# Fitting an antibody to an acidic patch on a CBS domain protein

How does an antibody grip a surface where negative charges sit right beside hydrocarbon? This site on a CBS domain-containing protein mixes aspartates and glutamates with leucines and a few basic residues. Charges buried on binding need partners to make up for lost water, while nonpolar patches need a close fit.

The target sequence, possibly one domain of the protein, is: MVLCLDQNESVFDAISLMADVNIGAVLVKKQNAIAGIFTERDYLQKVALRSRASRDTALLEVMTSPVITASPDDTIQQCLETMTNCRCRHLPVVGNGELLGILSIGDLVKSLLDDKQAEIDQLSHYIAGSY

The starting antibody Fv is: VH: EVQLQQSGPELVKPGASVKMSCKASGYTSDSFPMHWVKQKPGQGLEWIGYIIMGDGDTKYNEKFKGKATLTSDKSSSTAYMELSSLTSEDSAVYYCARGPPFEYWGQGTLVTVSA VL: DIVMTQSPATLSVTPGDRVSLSCRASQSIDFKFHWYRQKSHESPRLLIKYIKRSESGIPSRFSGSGSGSDFTLSINSVEPEDVGVYYCQNGESEIITFGSGTKLEIK

Structure prediction before any mutation:
């Protein structure tokens, strides 16, 4: 499930929707283009800990931007390298200018577990607790 | 509390222009759009467009391009809409609203176009 | 533009009735779908946002449901104060559109 909100919508609406559907991030768009990503960590660091009112804060003020994206042709290893390099836990997938979905580190770990044990062992040095 | 206070009713002649205001209070962010909505007597709601208070960026319903002009003054937290070349079809209540979803609405400005 | 078709146009009910107001979109809507009520001589008031999330201060007798192109506002026990016109709104496209309205009145 992929939720995409406009950059001028409120943080309160974003966190309410994230809680309702139990997701950790939403994409943020400007008109028809991906403008950023807003995560639970953005909320914690940029809103809650800064004592900002979520009803009166627009997503563009606190979202993570620019957003680094993946191609549907990228391999699991390429996506993991991207997430490690940008220190992000979510990676939007864009094909032909269209949003196809969001990958999480959990999604990548599950995919590797379904493949092979050796790849699972290599991944475990890397994943989840990055930092 | 968030409040949107609109200017008072206008009685105007065909062919003239009118400019109305919507003053926002109760919040400090200028990144929220201010939308404008038309409602003819006894009829439904029709979206006109929005303006982003802080940077002045606008988006218009194509139907209202050339009819409505949206501006803002961020120092006074006031959005404006000007309607030009008025006809009887422009007689309506005009609302400002913050959203979507539109959680906050102004009280409306009645415009009556009378020969 | 996404056309929003509301039915019925007028709904006459007795207090205590359970009622459902229908809104159909000409194209599929993901989640940016909202309901408003407008009482006579007042501004519209947001009731339900994002299909089913009640706005603060809205009585629990109001609920929203639906998906795709078909959406419903339900009032499980109508009260006299619920008289007014109900509008659905599409927020998925850059062009915002409202339904034509359903007038709720008491017999």
């Amino acid at each position: 499930m992929v939720l995409c909100l406009d950059q001028n919508e409120s943080v309160f609406d974003a966190i309410s929707l994230m809680a309702d559907v139990n997701i950790g991030a939403v994409l943020v768009k400007k008109q028809n283009a991906i403008a950023g990503i807003f995560t639970e960590r953005d909320y914690l660091q940029k809103v809650a800990l800064r004592s900002r009112a979520s009803r009166d804060t627009a997503l563009l003020e606190v979202m993570t931007s620019p957003v680094i994206t993946a191609s549907p042709d990228d391999t699991i290893q390429q996506c993991l390298e991207t997430m490690t390099n940008c220190r992000c836990r979510h990676l939007p997938v864009v094909g032909n200018g269209e949003l196809l979905g969001i990958l999480s580190i959990g999604d990548l770990v599950k995919s590797l577990l379904d493949d092979k044990q050796a790849e699972i062992d290599q991944l475990s040095h890397y994943i989840a607790g990055s930092y | 509390e968030v409040q949107l206070q609109q200017s008072g009713p206008e009685l105007v002649k065909p062919g003239a222009s009118v400019k109305m205001s919507c003053k926002a209070s109760g919040y400090t962010s200028d990144s929220f759009p201010m939308h404008w909505v038309k409602q003819k007597p006894g009829q439904g709601l029709e979206w006109i467009g929005y303006i982003i208070m802080g940077d002045g960026d606008t988006k218009y319903n194509e139907k209202f391009k050339g009819k409505a002009t949206l501006t803002s003054d961020k120092s006074s937290s006031t959005a404006y809409m000007e309607l030009s070349s008025l006809t009887s079809e422009d007689s309506a209540v005009y609302y400002c609203a913050r959203g979507p979803p539109f959680e906050y609405w102004g009280q409306g400005t009645l415009v009556t176009v009378s020969a | 533009d996404i056309v929003m078709t509301q039915s019925p146009a007028t709904l006459s009910v007795t207090p205590g009735d359970r009622v459902s107001l229908s809104c159909r979109a000409s194209q599929s809507i993901d989640f940016k779908f909202h309901w408003y009520r407008q009482k006579s001589h007042e501004s519209p008031r947001l009731l339900i946002k994002y299909i089913k999330r009640s706005e603060s201060g809205i009585p629990s007798r109001f609920s929203g449901s639906g998906s795709g192109s078909d959406f419903t506002l339900s009032i499980n026990s109508v009260e006299p104060e619920d008289v007014g016109v109900y509008y659905c709104q599409n927020g998925e496209s850059e062009i915002i559109t409202f339904g034509s309205g359903t007038k709720l009145e008491i017999k």

Numbering is sequential along each chain. Antibody residues are marked VH or VL, and the others belong to the target. All the complexes are computer models, so every outcome is a prediction, with nothing measured. Each round is compared with the best design so far, called the parent.

## The VH loops and the target's R55–E61 stretch

What does VH S29I do? The serine, in CDR-H1, hydrogen-bonds to E61. The replacement is predicted to impair binding. Isoleucine finds no lasting contact, and although VH S31 picks up a bond to E61, that apparently does not compensate for the missing hydroxyl.

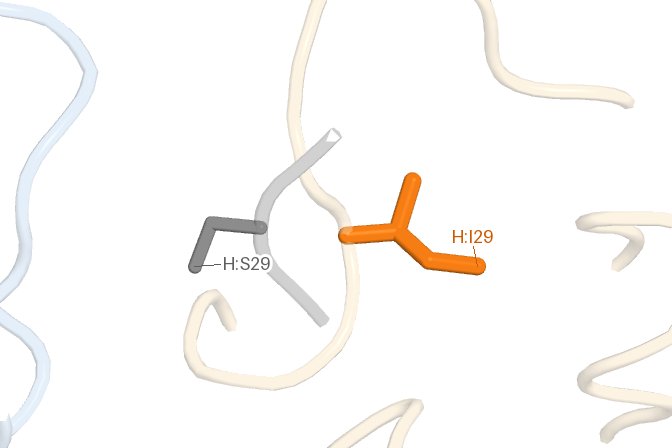
VH S29I, with the old binder laid onto the new pose and no target residue close enough to draw; close-ups show old side chains in gray, new ones in orange and target residues in blue. Only one of the repeated predictions is pictured each time, with dashes for its possible hydrogen bonds; the text goes by what most predictions agree on, which may be fewer bonds.

How does VH R98K fare? This CDR-H3 arginine forms a salt bridge with D56 and a hydrogen bond to the backbone of R55. A large loss is predicted, and the complex can no longer be modeled reliably. Lysine keeps the charge but probably lacks the reach and the spread of donors to serve both partners.

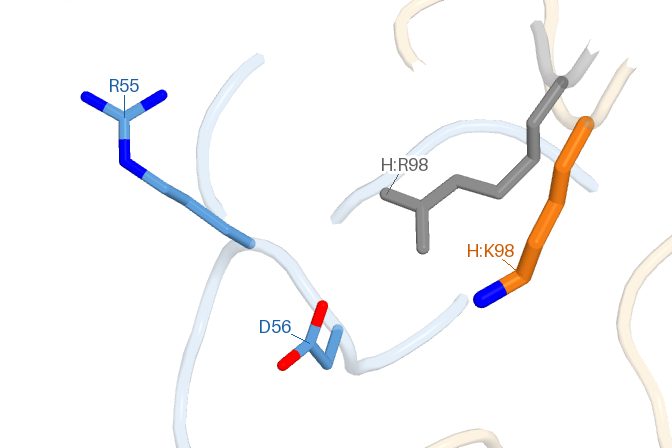
VH R98K beside target R55 and D56.

What about VH F32S? The phenylalanine nestles against S10, D56, T57 and A58. This replacement is expected to reduce affinity sharply. No dependable binding mode emerges, plausibly because serine leaves most of the ring's space empty.

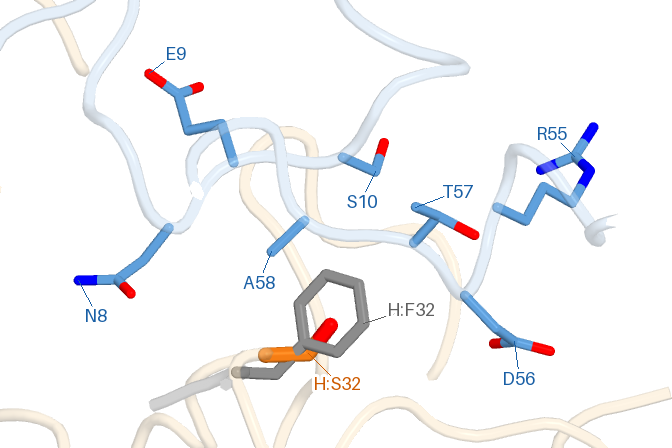
VH F32S with target N8–S10 and R55–A58.

And VH F32L, at the same spot between S10 and D56–A58? The variant is expected to be a weaker binder. Leucine still meets S10, D56 and A58 but misses T57, while the salt bridge from VL K49 to D13 and the hydrogen bond from VL Y50 to E9 disappear. Hydrophobicity alone seems insufficient here.

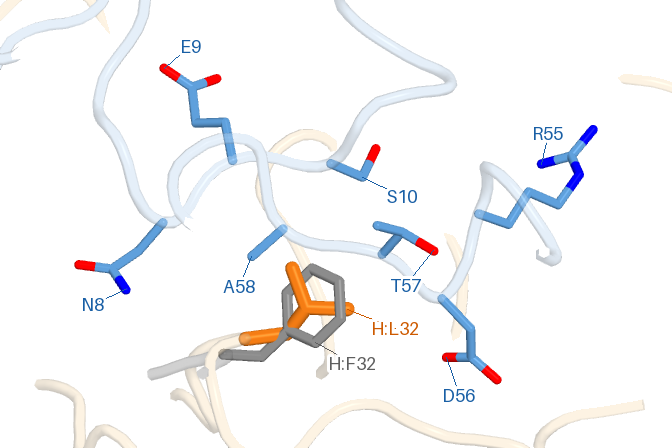
VH F32L with target N8–S10 and R55–A58.

## Contacts around N8, D13 and E61

What happens when VH S29T and VL K49Q arrive together? The serine bonds to E61, and the framework lysine pairs with D13 while lying near the like-charged R55. The combination is predicted to be strongly deleterious. With the antibody's placement uncertain, a lost salt bridge and an awkward extra methyl group both remain possible causes.

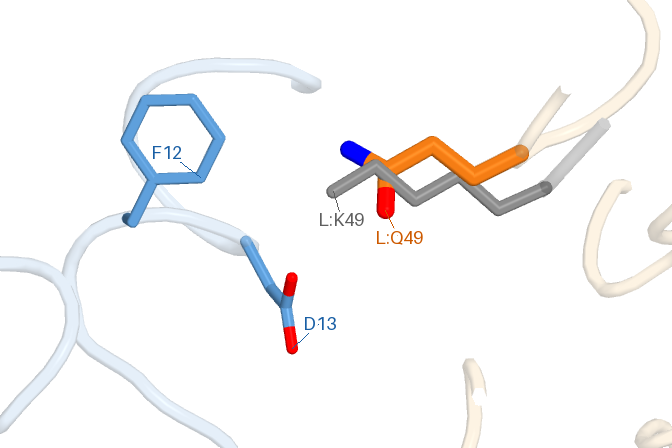
VL K49Q beside target F12 and D13.

How do VH S29L and VH S31G work as a pair? Alongside the bond from VH S29 to E61, VH S31 touches L60 and makes a backbone hydrogen bond to N8. Together they are predicted to impair binding severely, and the model yields no trustworthy arrangement. Removing both hydroxyls may leave E61 without a partner, and glycine may loosen the loop.

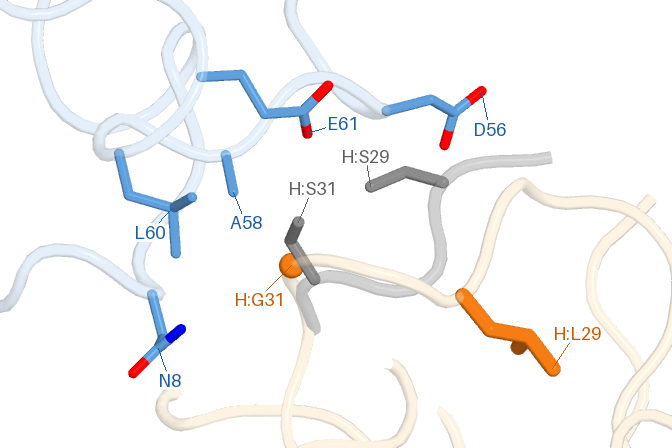
VH S29L and VH S31G with target N8, D56, A58, L60 and E61.

What follows from VH P101A? This CDR-H3 proline only grazes E9 and D13. The result is a predicted loss. Alanine makes no consistent contact, and while VH P100 now meets E9, VH R98 loses its bond to the R55 backbone. The proline may help by holding the loop in shape.

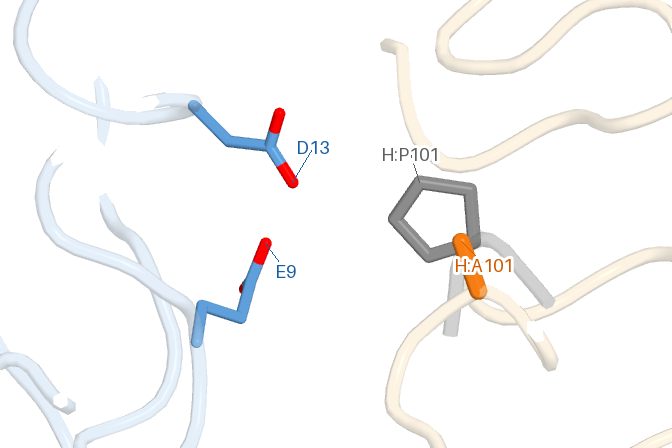
VH P101A near target E9 and D13.

Where does combining VH P33L with VL E94T lead? The proline rests against N8, and the CDR-L3 glutamate against Q31. This design is expected to be a much weaker binder. Its docking is too uncertain to show new contacts, so neither replacement can be singled out.

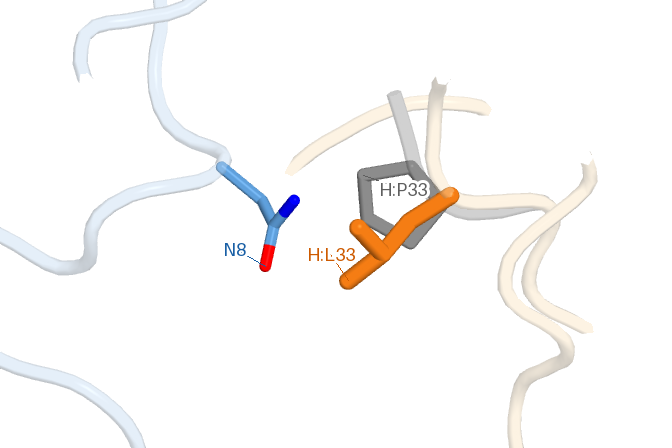
VH P33L near target N8, with the variant laid onto the earlier design's pose.

What does VH S29Y make of the serine's place beside E61? It is expected to reduce affinity. Tyrosine has a hydroxyl but forms no persistent contact, presumably because the ring carries it too far out. Like isoleucine, it seems a poor substitute for a short donor.

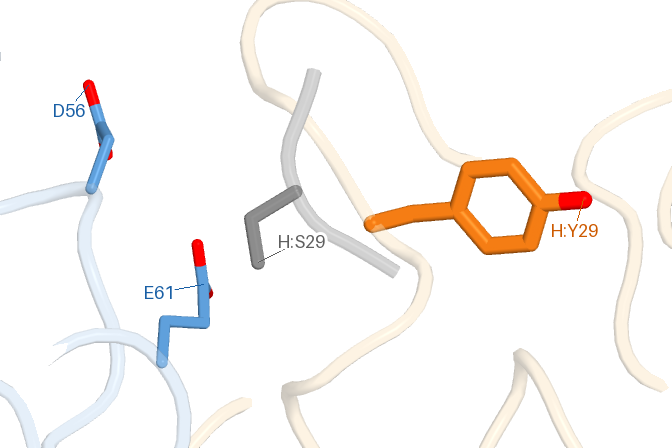
VH S29Y with target D56 and E61.

## The target's D6–D20 stretch

What comes of VH P33K together with VL R53L? The proline touches N8, while the CDR-L2 arginine lies against S16 and forms a salt bridge with D20. The pair is predicted to improve binding, and this design becomes the parent.

VH K33 keeps the N8 contact and adds a salt bridge to D6. VL L53 lies across S16, L17 and D20, and neighboring VL K52 takes over the pairing with D20. The likely benefit is extra charge pairing plus better nonpolar cover, though the credit cannot be divided between the replacements.

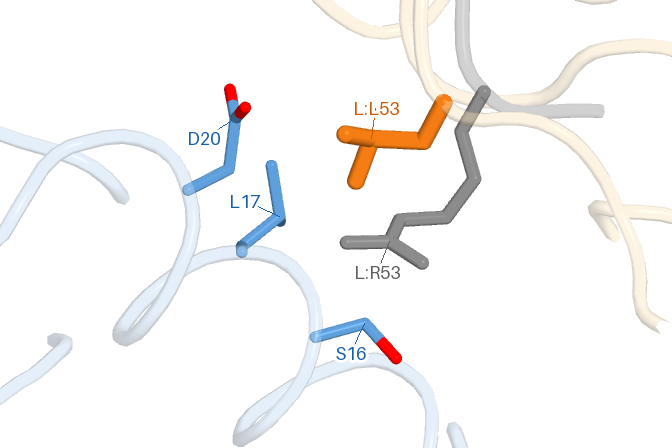
VL R53L against target S16, L17 and D20.

How does this parent respond to VL K32H? The CDR-L1 lysine touches L5, bonds to the C4 backbone and pairs with E9, but sits near the positive K29. The replacement is expected to enhance affinity and is carried forward.

Histidine retains L5 and hydrogen-bonds to E9, while VL Y50 gains a bond to D13. Being mostly uncharged, histidine probably relieves repulsion from K29 enough to outweigh the lost salt bridge and backbone bond.

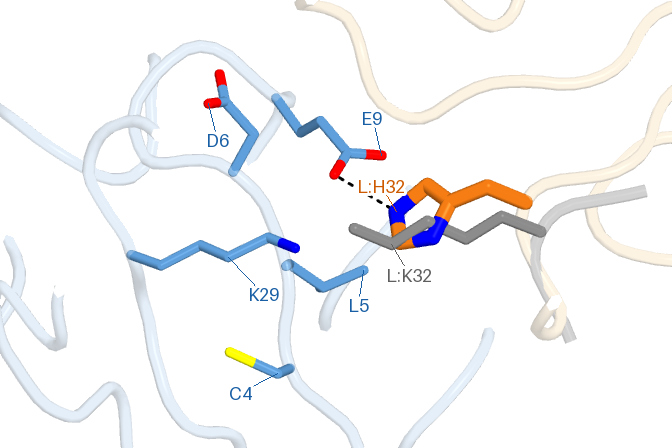
VL K32H among target C4, L5, D6, E9 and K29.

What is the effect of VH I52M with VL K49P? The CDR-H2 isoleucine just brushes N8, and the lysine pairs with D13 near R55. A large loss is predicted. Methionine sits more fully against N8, but proline holds no target contact, and the VL contacts from H32 to L5 and from E94 to Q31 vanish. Losing the D13 salt bridge is a plausible cause, though both replacements could contribute.

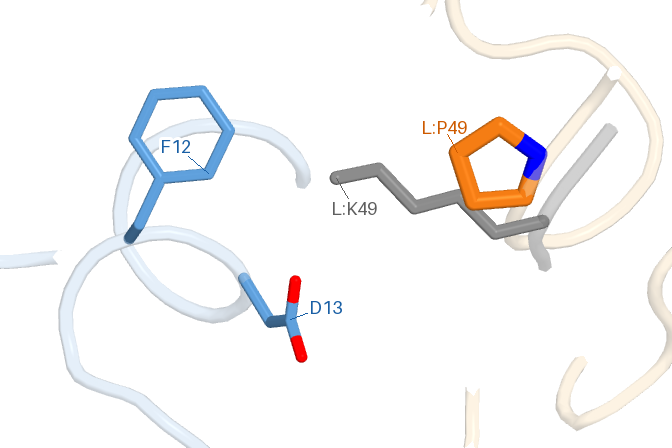
VL K49P beside target F12 and D13.

## CDR-H1 and the D56 loop

How does VH F32M compare with the ring that meets S10, D56, T57 and A58? It is predicted to be deleterious. Methionine reaches the same residues, so the local contacts do not explain the result, although VL H32 loses L5 and VL E94 loses Q31. A rigid ring may seat the whole antibody better.

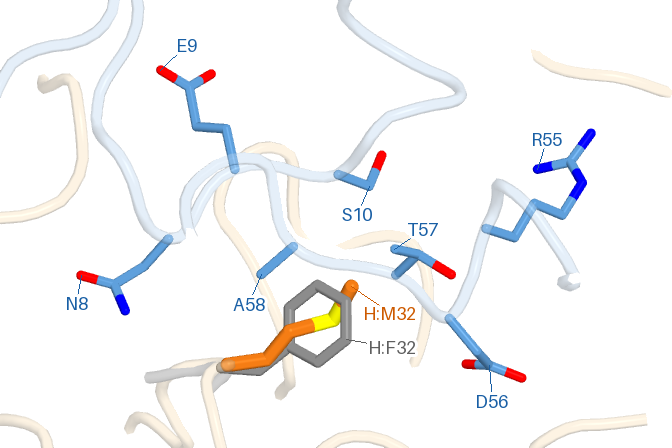
VH F32M with target N8–S10 and R55–A58.

What do VH Y27W and VL E55D change? The tyrosine leans on D56, and the glutamate makes only glancing contact with the target's R55. The pair is predicted to be neutral, so the parent stays. Tryptophan only skims D56 and aspartate has no regular partner, but new hydrogen bonds from VH T28 to D56 may offset this.

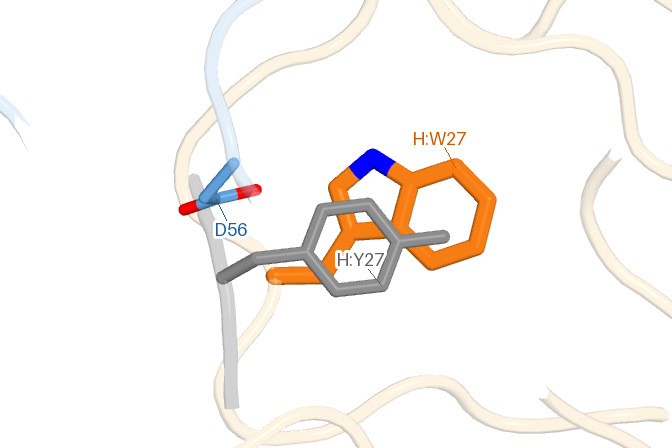
VH Y27W beside target D56.

## What this surface asks for

The best design carries VH P33K, VL R53L and VL K32H. It is expected to be a much stronger binder than the starting antibody, and its interface is modeled with confidence.

Its sequence is: VH: EVQLQQSGPELVKPGASVKMSCKASGYTSDSFKMHWVKQKPGQGLEWIGYIIMGDGDTKYNEKFKGKATLTSDKSSSTAYMELSSLTSEDSAVYYCARGPPFEYWGQGTLVTVSA VL: DIVMTQSPATLSVTPGDRVSLSCRASQSIDFHFHWYRQKSHESPRLLIKYIKLSESGIPSRFSGSGSGSDFTLSINSVEPEDVGVYYCQNGESEIITFGSGTKLEIK

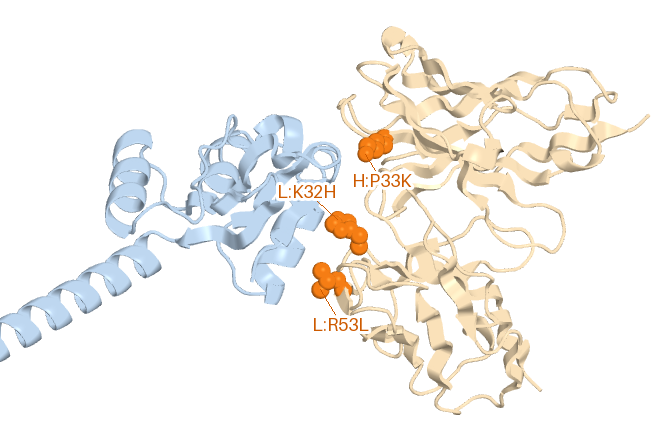
The whole final complex, with the target in pale blue, the binder in pale orange and side chains that differ from the start as orange spheres.

On VH, the predictions favor phenylalanine at 32 between S10 and A58, arginine at 98 for D56 and the R55 backbone, serine at 29 for E61, and proline at 101. On VL, they favor histidine at 32 beside E9, with F31 and Y50 covering the leucine patch around L5 and L17.

They also favor giving the target's acids positive partners: VH K33 for D6, VL K49 for D13 and VL K52 for D20, with leucine at VL 53 covering L17. The evidence for VH K33, VL K49 and VL L53 comes from paired replacements, and VL K52 is never varied.

The models argue against bulky residues at VH 29, giving up the ring at VH 32, treating lysine as equivalent to arginine at VH 98, and placing a positive charge next to the target's K29.